# Antibody Fv variants against a carrier domain-containing protein

The target is a carrier domain-containing protein from Actinomycetes.

Target sequence: MDSTAIETTVRSVLADQGKLSEDAQAIAADADLYRAGMTSHASVNVMLGLEDEFDIEFPEERLTKATFTSVRSITEAVEAIQND

Starting Fv, numbered sequentially along each chain: VH: EVQLVESGGGLVQPGGSLRLSCAASGFTISGDVMNWVRQAPGKGLEWVGEIMPKWQEYTTHYAESVKGRFTISRDDSKNSLYLQMNSLKTEDTAVYYCARTGIGGPSGDEQVGSVDPWGQGTTVTVSS VL: DIVMTQTPLSLSVTPGQPASISCKSSQSVVNKLGLRLLNWVLQKPGQSPQRLIYEASNRASGVPDRFSGSGSGTDFTLKISRVEAEDVGVYYCMQTQDRLTFGQGTKLEIK

Here is the predicted structure of the unmutated complex.
């Protein structure tokens, strides 16, 4: 799955689960999602949504707040997990 | 055997402080949300607060009735949860329970959203 | 906060008869993955809460099959097909969609 397709799906999961104060489809890829309203509970739901959508399991080393801080960091993590 | 055991309860005067502990055995707490829940005599269950796992940087949330007075912490290396209670009031009199909420992930409980186990409780009495 | 409302608050049941407890939430407790983040616990006299049902309908280990949970969205039901003496206590529904919140409890007694 290419990076653009991964990002599109990541933005869809954020729209559904992230509880962002901004439009998940329009937010800058490097914007801090927690500053945009994503709570700790919402980020858990985002993690679970990504595992379901991409049929992956986040390894412990990638399960960090830094990974879930932006659209870009999430996209890179998913891409890396898929290419293991 | 999966178990949570609270300790540190006792009698304290209004305005005093008390620190509760919750020790886990048979499972690790590191990947899950840990809660403090209390029950005043003859009343129902009331959520006190929670502490998120390490990957959420141990973020805490509190019920409005205790915010600013109570502090939750955890030590995953000791498999333990703590509640520091300051400026205690008579309305804080209750049995205090710890309980785990599963959130999934590599270190978390796979039964997402389930609350298990519960401790047996420790009694806090705030009285003159 | 998500408000949980239980009805009835008290039940008195003849042994062997069914019982039913309703739990309504102020907003959906079903996440976008379809997980129903609704739990039932029983607090027997003098004991701590113990898990009965998770994800609305899954019985915890050791819970007899006379207990069943159902529902979705905001409306959930716990049923006991044949009440026994050991079922006495207070039943709470609770949600984990967000901060943990509880219904008021339903006290079950044998008459």
């Amino acid at each position: 799955m290419d990076s653009t397709a991964i990002e599109t799906t990541v933005r869809s999961v954020l729209a559904d689960q992230g509880k962002l104060s901004e439009d998940a489809q329009a937010i800058a890829a490097d914007a801090d999602l927690y500053r945009a309203g994503m709570t700790s509970h919402a980020s858990v739901n985002v993690m679970l949504g990504l595992e379901d959508e991409f049929d992956i399991e986040f390894p412990e080393e990638r399960l960090t707040k830094a990974t879930f801080t932006s659209v870009r960091s999430i996209t890179e993590a998913v891409e890396a997990i898929q290419n293991d | 055997e999966v178990q949570l055991v609270e300790s540190g309860g006792g009698l304290v005067q209004p305005g005093g402080s008390l620190r509760l502990s919750c020790a886990a055995s048979g499972f690790t707490i590191s990947g899950d949300v840990m809660n403090w829940v209390r029950q005043a005599p003859g009343k129902g269950l009331e959520w006190v607060g929670e502490i998120m796992p390490k990957w959420q940087e141990y973020t805490t949330h509190y019920a409005e009735s205790v915010k600013g007075r109570f502090t939750i912490s955890r030590d995953d290396s000791k498999n333990s949860l703590y509640l520091q209670m300051n400026s205690l009031k008579t309305e804080d009199t209750a049995v205090y329970y710890c309980a785990r909420t599963g959130i999934g992930g590599p270190s978390g409980d796979e039964q997402v959203g389930s609350v298990d186990p519960w401790g047996q409780g420790t009694t806090v009495t705030v009285s003159s | 906060d998500i408000v949980m409302t239980q009805t009835p608050l008290s039940l008195s049941v003849t042994p062997g008869q069914p019982a039913s407890i309703s739990c309504k939430s102020s907003q959906s407790v079903v996440n976008k993955l379809g997980l129903r983040l609704l739990n039932w616990v029983l607090q027997k006299p003098g004991q701590s809460p113990q898990r009965l049902i998770y994800e609305a309908s899954n019985r915890a280990s050791g819970v007899p099959d006379r207990f069943s949970g159902s529902g979705s969205g905001t409306d959930f039901t716990l049923k006991i097909s044949r009440v026994e003496a050991e079922d006495v206590g207070v039943y709470y529904c609770m949600q984990t969609q967000d901060r943990l919140t509880f219904g008021q409890g339903t006290k079950l007694e044998i008459k």

All structures and outcomes here are computed rather than measured, and may not reflect real binding.

## CDR-H2 and the surface around target Ser40

Heavy-chain Trp55Ile replaces a ring that lies against target Val44, Met47, Leu63, Thr64 and Phe68, while its backbone hydrogen-bonds to that of Lys65. Predicted recognition is far poorer than in the starting design. No reliable pose emerges, but isoleucine is probably too small to cover this largely hydrophobic patch.

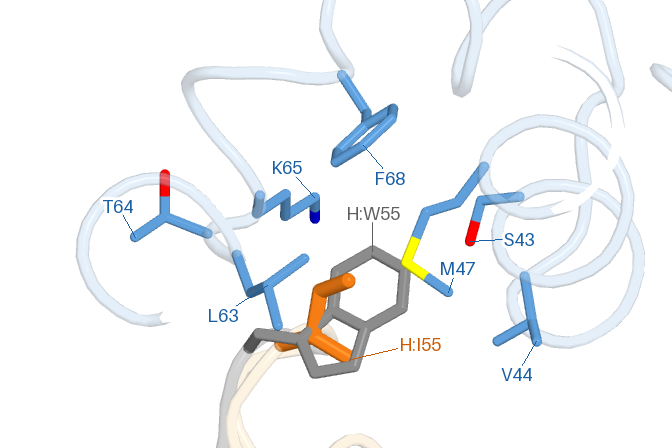
Heavy-chain Trp55Ile, with the old side chain gray, the new one orange, and target residues including Met47, Leu63 and Phe68 blue. In every panel, a dashed line is a polar contact in that particular model; the text goes by what most predictions agree on, which may be fewer bonds.

Heavy-chain Gln56Glu alters a hydrogen-bond partner of target Ser40 and Ser43. It is modelled as roughly binding-neutral and is not kept. Glutamate bonds to target Tyr34 and Ser43, apparently an even trade.

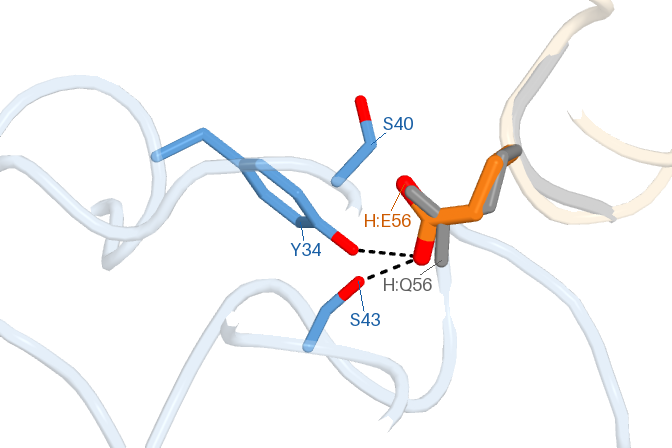
Heavy-chain Gln56Glu with target Tyr34, Ser40 and Ser43.

Heavy-chain Glu50His replaces a carboxylate hydrogen-bonded to target His41. We'd expect binding to be far weaker than the starting design's. The complex cannot be placed with confidence, though the target histidine plausibly prefers an acidic partner.

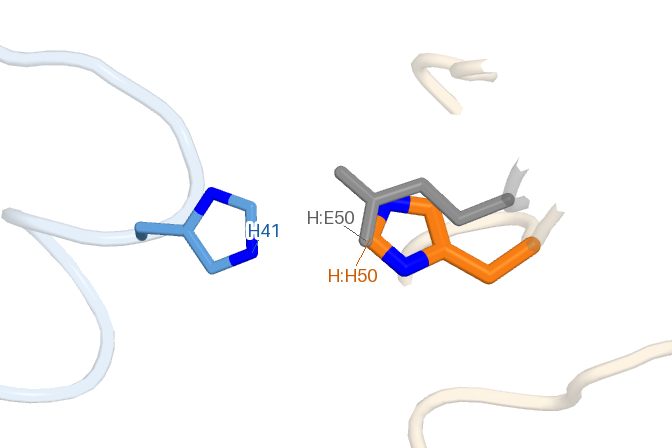
Heavy-chain Glu50His with target His41.

Heavy-chain Met52Phe changes a side chain resting on target Ser40. It is predicted to make the Fv far stickier, and this variant becomes the working design. The ring spans target Ser40, His41 and Val44, probably filling the space more fully. Nearby, heavy-chain Gln56 and Thr59 gain hydrogen bonds to target Tyr34 and Ser40, respectively.

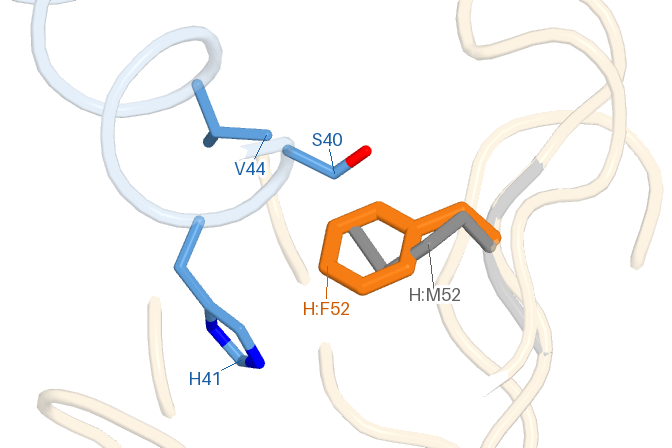
Heavy-chain Met52Phe with target Ser40, His41 and Val44.

## CDR-H2, CDR-H3 and CDR-L1

Heavy-chain Phe52Tyr/Glu57Tyr comes with light-chain Lys32Tyr/Leu33Ser. Besides the phenyl ring, this alters a salt bridge to target Lys65 and light-chain contacts with target Asp16, Gln17, Leu48, Gly49 and Asp52. Computed recognition is far poorer than in the working design. Without a trustworthy pose, no single cause can be identified.

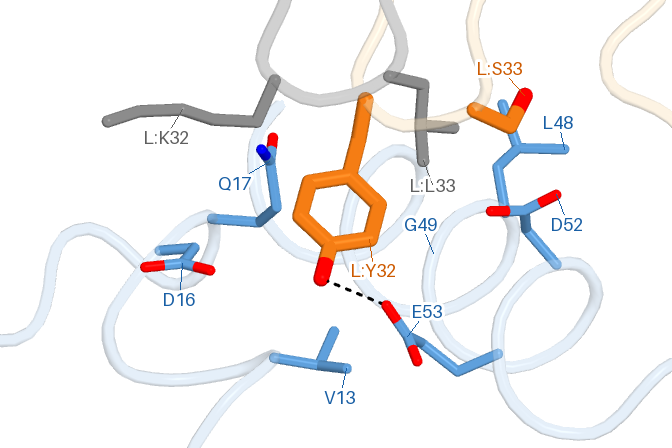
Light-chain Lys32Tyr/Leu33Ser near target Asp16, Gln17, Leu48 and Asp52.

Heavy-chain Gly105Val adds a side chain where glycine only grazes target Met47. The prediction is that it disfavors binding. Valine reaches target Leu63, but heavy-chain Pro106 shifts from target Glu60 and Leu63 to target Glu57, which heavy-chain Glu110 also approaches. Displaced packing and charge repulsion may outweigh the gain.

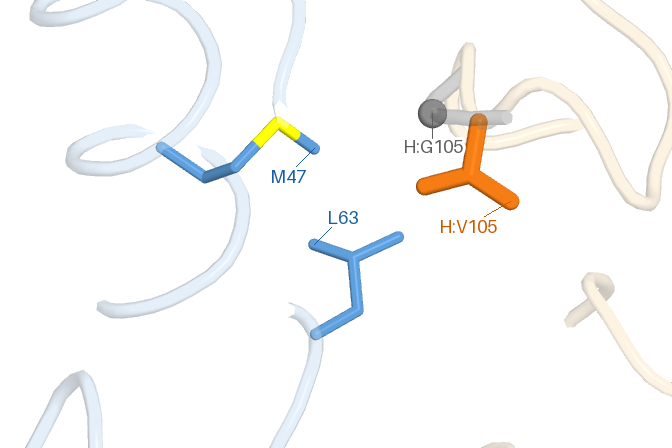
Heavy-chain Gly105Val with target Met47 and Leu63.

Heavy-chain Gln56Leu replaces an amide now bonded to target Tyr34, Ser40 and Ser43. We'd expect stronger binding, and the substitution joins the working design. Leucine gives up those bonds but stays against target Ser40, while heavy-chain Trp55 gains contact with target Ser43. The hydrogen bonds may have done little to repay the cost of shedding water.

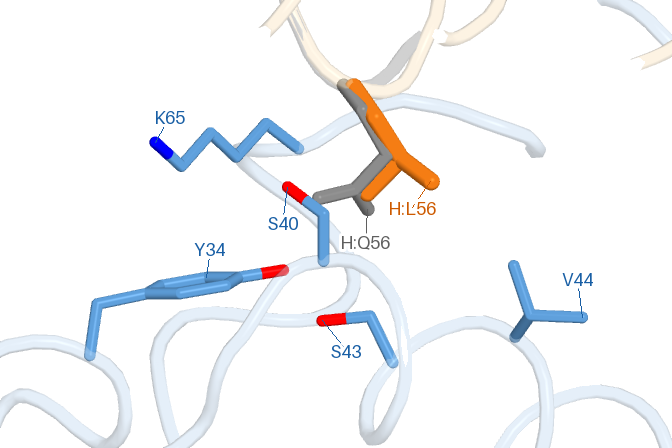
Heavy-chain Gln56Leu near target Tyr34, Ser40 and Ser43.

Heavy-chain Gly105Ser changes the glycine lying at the edge of target Met47 and Glu51. The modelled Fv becomes less sticky. Serine finds no lasting contact, and together with the valine result this suggests that the loop benefits from glycine's small size or flexibility.

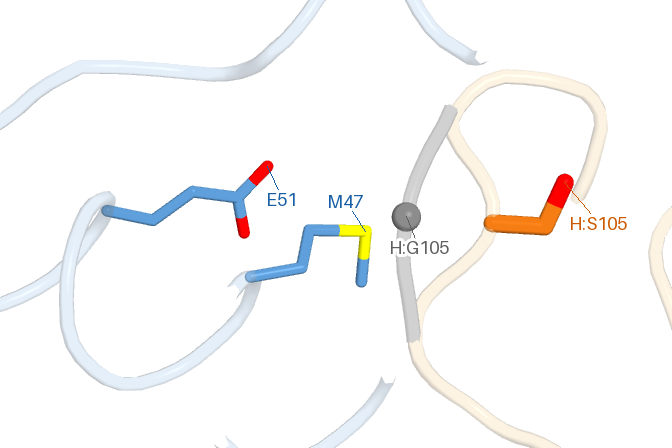
Heavy-chain Gly105Ser with target Met47 and Glu51.

## The light-chain loops and the surroundings of target His41

Heavy-chain Val33Ile is combined with light-chain Asn31Thr/Leu33His/Ala56Val. Light-chain Asn31 brushes target Asn45 and light-chain Leu33 sits on target Leu48, Gly49 and Asp52, while the other two make no stable contact. Predicted recognition improves, and all four substitutions enter the working design.

Light-chain His33 occupies a different patch, hydrogen-bonding to target Ser12 and Glu53 and lying against Val13 and Asp16. Light-chain Thr31 bonds to target Gln17, and light-chain Lys32 gains a backbone hydrogen bond with target Asp16. Heavy-chain Ile33 only skims target His41, and light-chain Val56 has no stable contact. The polar network is a plausible explanation, although this variant isolates no substitution.

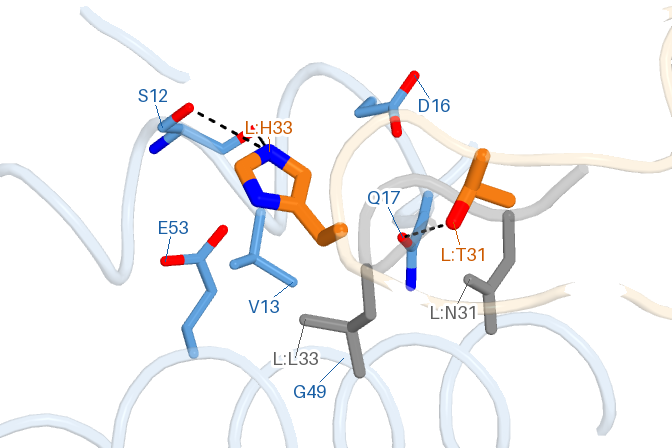
Light-chain Asn31Thr/Leu33His near target Ser12, Gln17 and Glu53, with the old binder laid onto the new pose.

Heavy-chain Ile33Asn/Glu57Gln/Ile103Leu with light-chain Arg99Thr changes residues that meet target His41, Lys65 and Val44. Applied to the working design, the set is predicted to strongly disfavor binding. The salt bridge to target Lys65 disappears, as do CDR-L1 hydrogen bonds to target Asp16, Gln17 and the Ser12 backbone. Either loss could contribute.

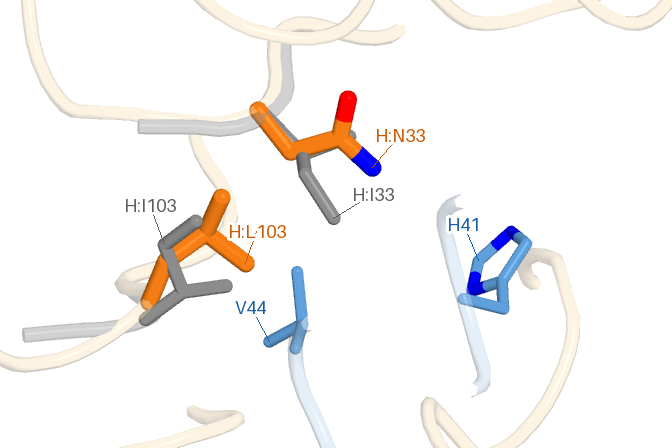
Heavy-chain Ile33Asn/Ile103Leu with target His41 and Val44.

Heavy-chain Glu50Leu/Phe52Ile accompanies light-chain Gly34Phe/Leu35Val. The old heavy-chain pair covers target Ser40, His41 and Val44; the glycine grazes target Asp52, and the leucine meets target Gln17, Asn45 and Leu48. We'd expect far weaker binding. Light-chain Phe34 packs broadly, but apparently cannot make up for light-chain Val35 disengaging and the heavy-chain pair losing its hydrogen bond to target His41 and contact with Val44.

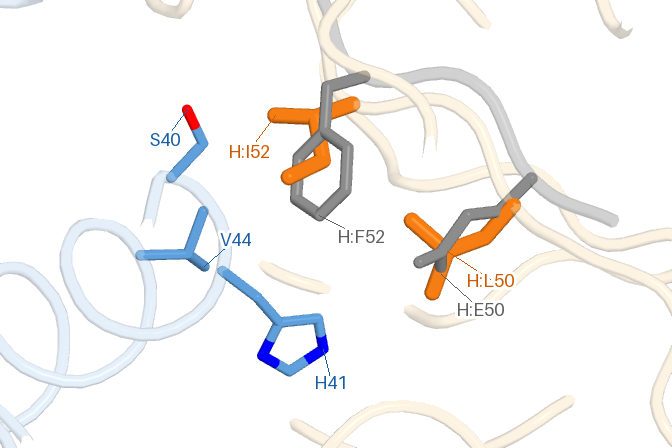
Heavy-chain Glu50Leu/Phe52Ile with target Ser40, His41 and Val44.

Light-chain His33Val removes the imidazole bonded to target Ser12 and Glu53. It renders the Fv less sticky in the prediction. Valine still touches target Val13, Asp16 and Glu53, but its side chain cannot hydrogen-bond, and light-chain Thr31 loses its bond to target Gln17. Packing alone seems a poorer match for this polar patch.

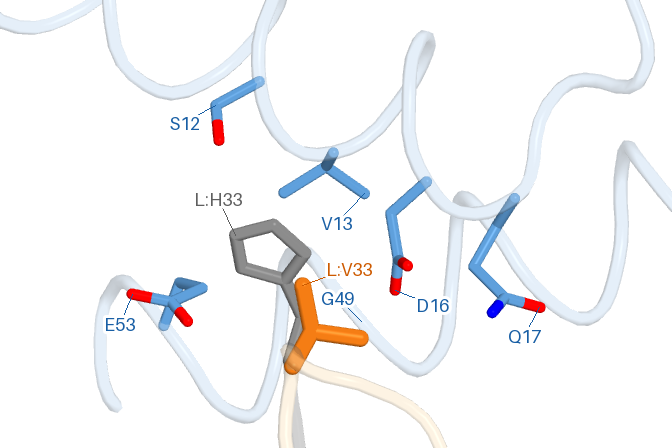
Light-chain His33Val near target Ser12, Val13, Asp16 and Glu53.

Heavy-chain Phe52Thr with light-chain Gly34Lys/Leu35Thr/Asp98Leu alters the ring over target Ser40, the CDR-L1 pair near target Leu48 and Asp52, and an aspartate against target His41. Modelled recognition is far poorer. Light-chain Leu98 reaches target Lys19, but both threonines lose most or all of their predecessors' contacts, probably because they are too short.

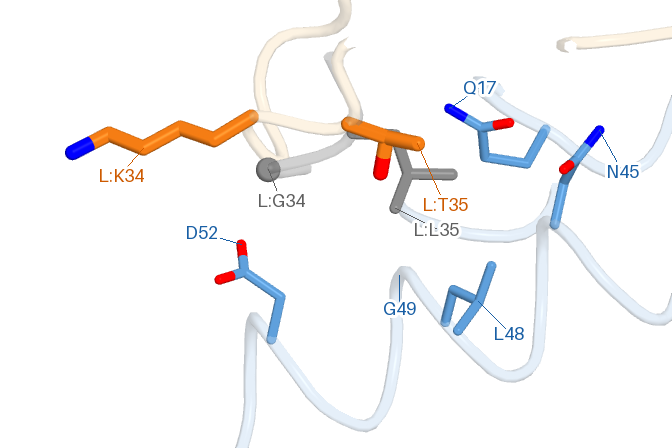
Light-chain Gly34Lys/Leu35Thr near target Gln17, Asn45, Leu48 and Asp52.

Heavy-chain Phe52Leu changes only the ring spanning target Ser40, His41 and Val44. It is computed to disfavor binding. Leucine retains just Ser40, and light-chain Arg99 loses its backbone hydrogen bond to target His41. As with methionine, a nonaromatic side chain seems to cover this surface less well.

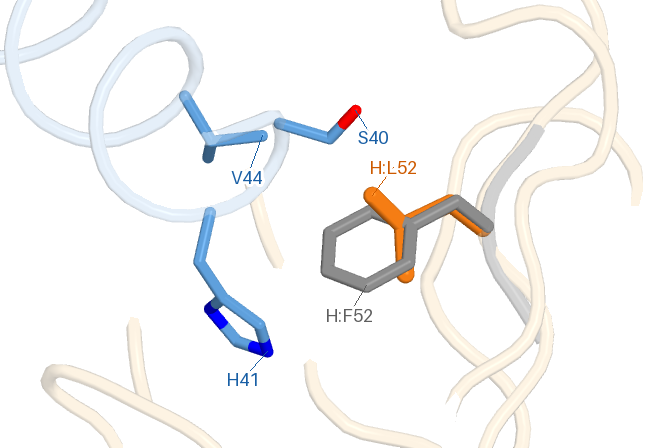
Heavy-chain Phe52Leu with target Ser40, His41 and Val44.

Heavy-chain Thr101Val/Glu110Pro, at positions without stable contacts, is paired with light-chain His33Ile/Arg99Phe, at positions bonded to target Ser12, Glu53 and His41. We'd expect binding to be weaker than the working design's. Light-chain Ile33 moves to target Leu48 and Gly49, and light-chain Phe99 hardly reaches target His41. The lost hydrogen bonds may explain the decline.

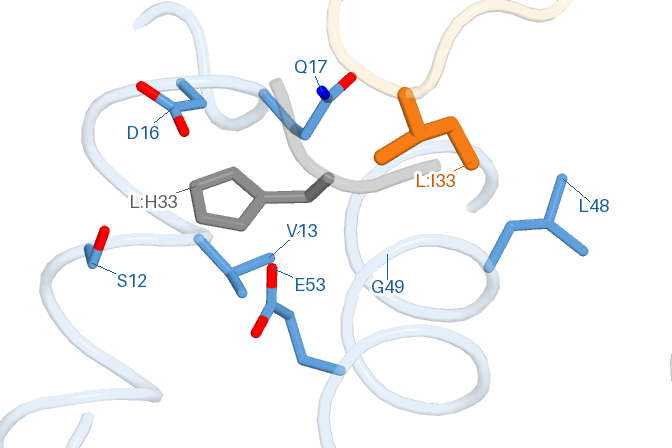
Light-chain His33Ile near target Ser12, Leu48, Gly49 and Glu53.

Heavy-chain Phe52Leu/Leu56Ile with light-chain Leu35Tyr/Asp98Ile changes contacts with target Gln17, Ser40, His41, Val44, Asn45 and Leu48. The Fv is predicted to be far less sticky. Heavy-chain Ile56 shifts from target Ser40 to Val44, and light-chain Tyr35 trades target Gln17 and Asn45 for Asp52. Heavy-chain Phe52Leu is unfavorable alone, and the other substitutions probably add to its cost.

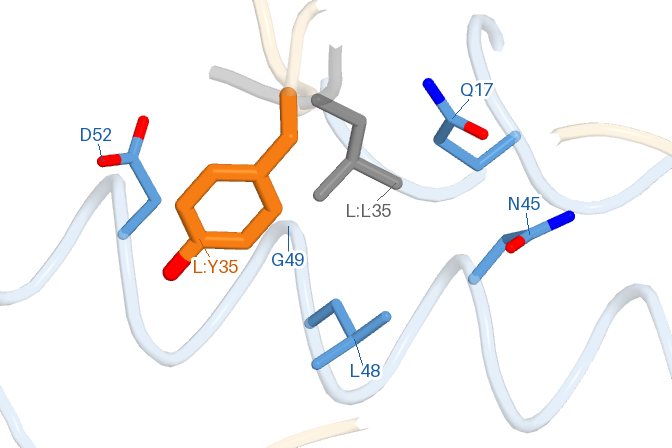
Light-chain Leu35Tyr near target Gln17, Asn45, Leu48 and Asp52.

## The whole interface

The best design carries heavy-chain Val33Ile/Met52Phe/Gln56Leu and light-chain Asn31Thr/Leu33His/Ala56Val. Its interface is modelled with confidence, and its predicted binding is far better than the starting design's.

Final sequence: VH: EVQLVESGGGLVQPGGSLRLSCAASGFTISGDIMNWVRQAPGKGLEWVGEIFPKWLEYTTHYAESVKGRFTISRDDSKNSLYLQMNSLKTEDTAVYYCARTGIGGPSGDEQVGSVDPWGQGTTVTVSS VL: DIVMTQTPLSLSVTPGQPASISCKSSQSVVTKHGLRLLNWVLQKPGQSPQRLIYEVSNRASGVPDRFSGSGSGTDFTLKISRVEAEDVGVYYCMQTQDRLTFGQGTKLEIK

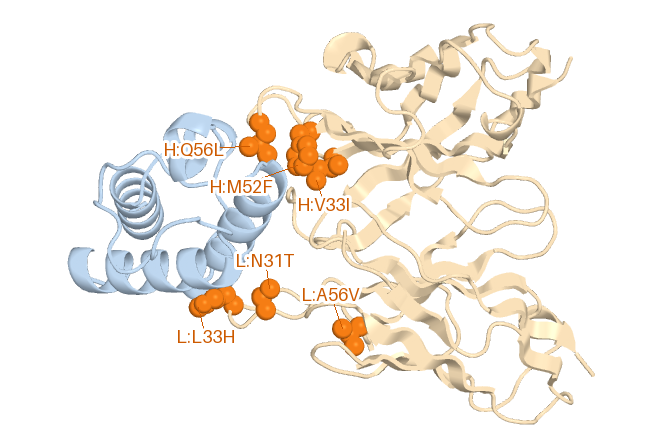
The final complex, with the target pale blue, the binder pale orange and side chains that differ from the start as orange spheres.

On the heavy chain, the predictions favor two aromatic anchors: Trp55 on the target's Met47, Leu63 and Phe68 patch, and Phe52 across target Ser40, His41 and Val44. Around them they favor acidic Glu50 facing target His41, leucine over glutamine at position 56, and glycine at 105. The salt bridge from heavy-chain Glu57 to target Lys65 may help, though it is never tested alone.

On the light chain, they favor a hydrogen-bonding histidine at position 33, facing target Ser12 and Glu53. Light-chain Thr31 and Leu35 also look useful near target Gln17, on evidence from combined substitutions only.

The predictions argue against exchanging either aromatic anchor for an aliphatic residue, adding a side chain at heavy-chain position 105, or giving up the polar pairings of heavy-chain Glu50 and light-chain His33.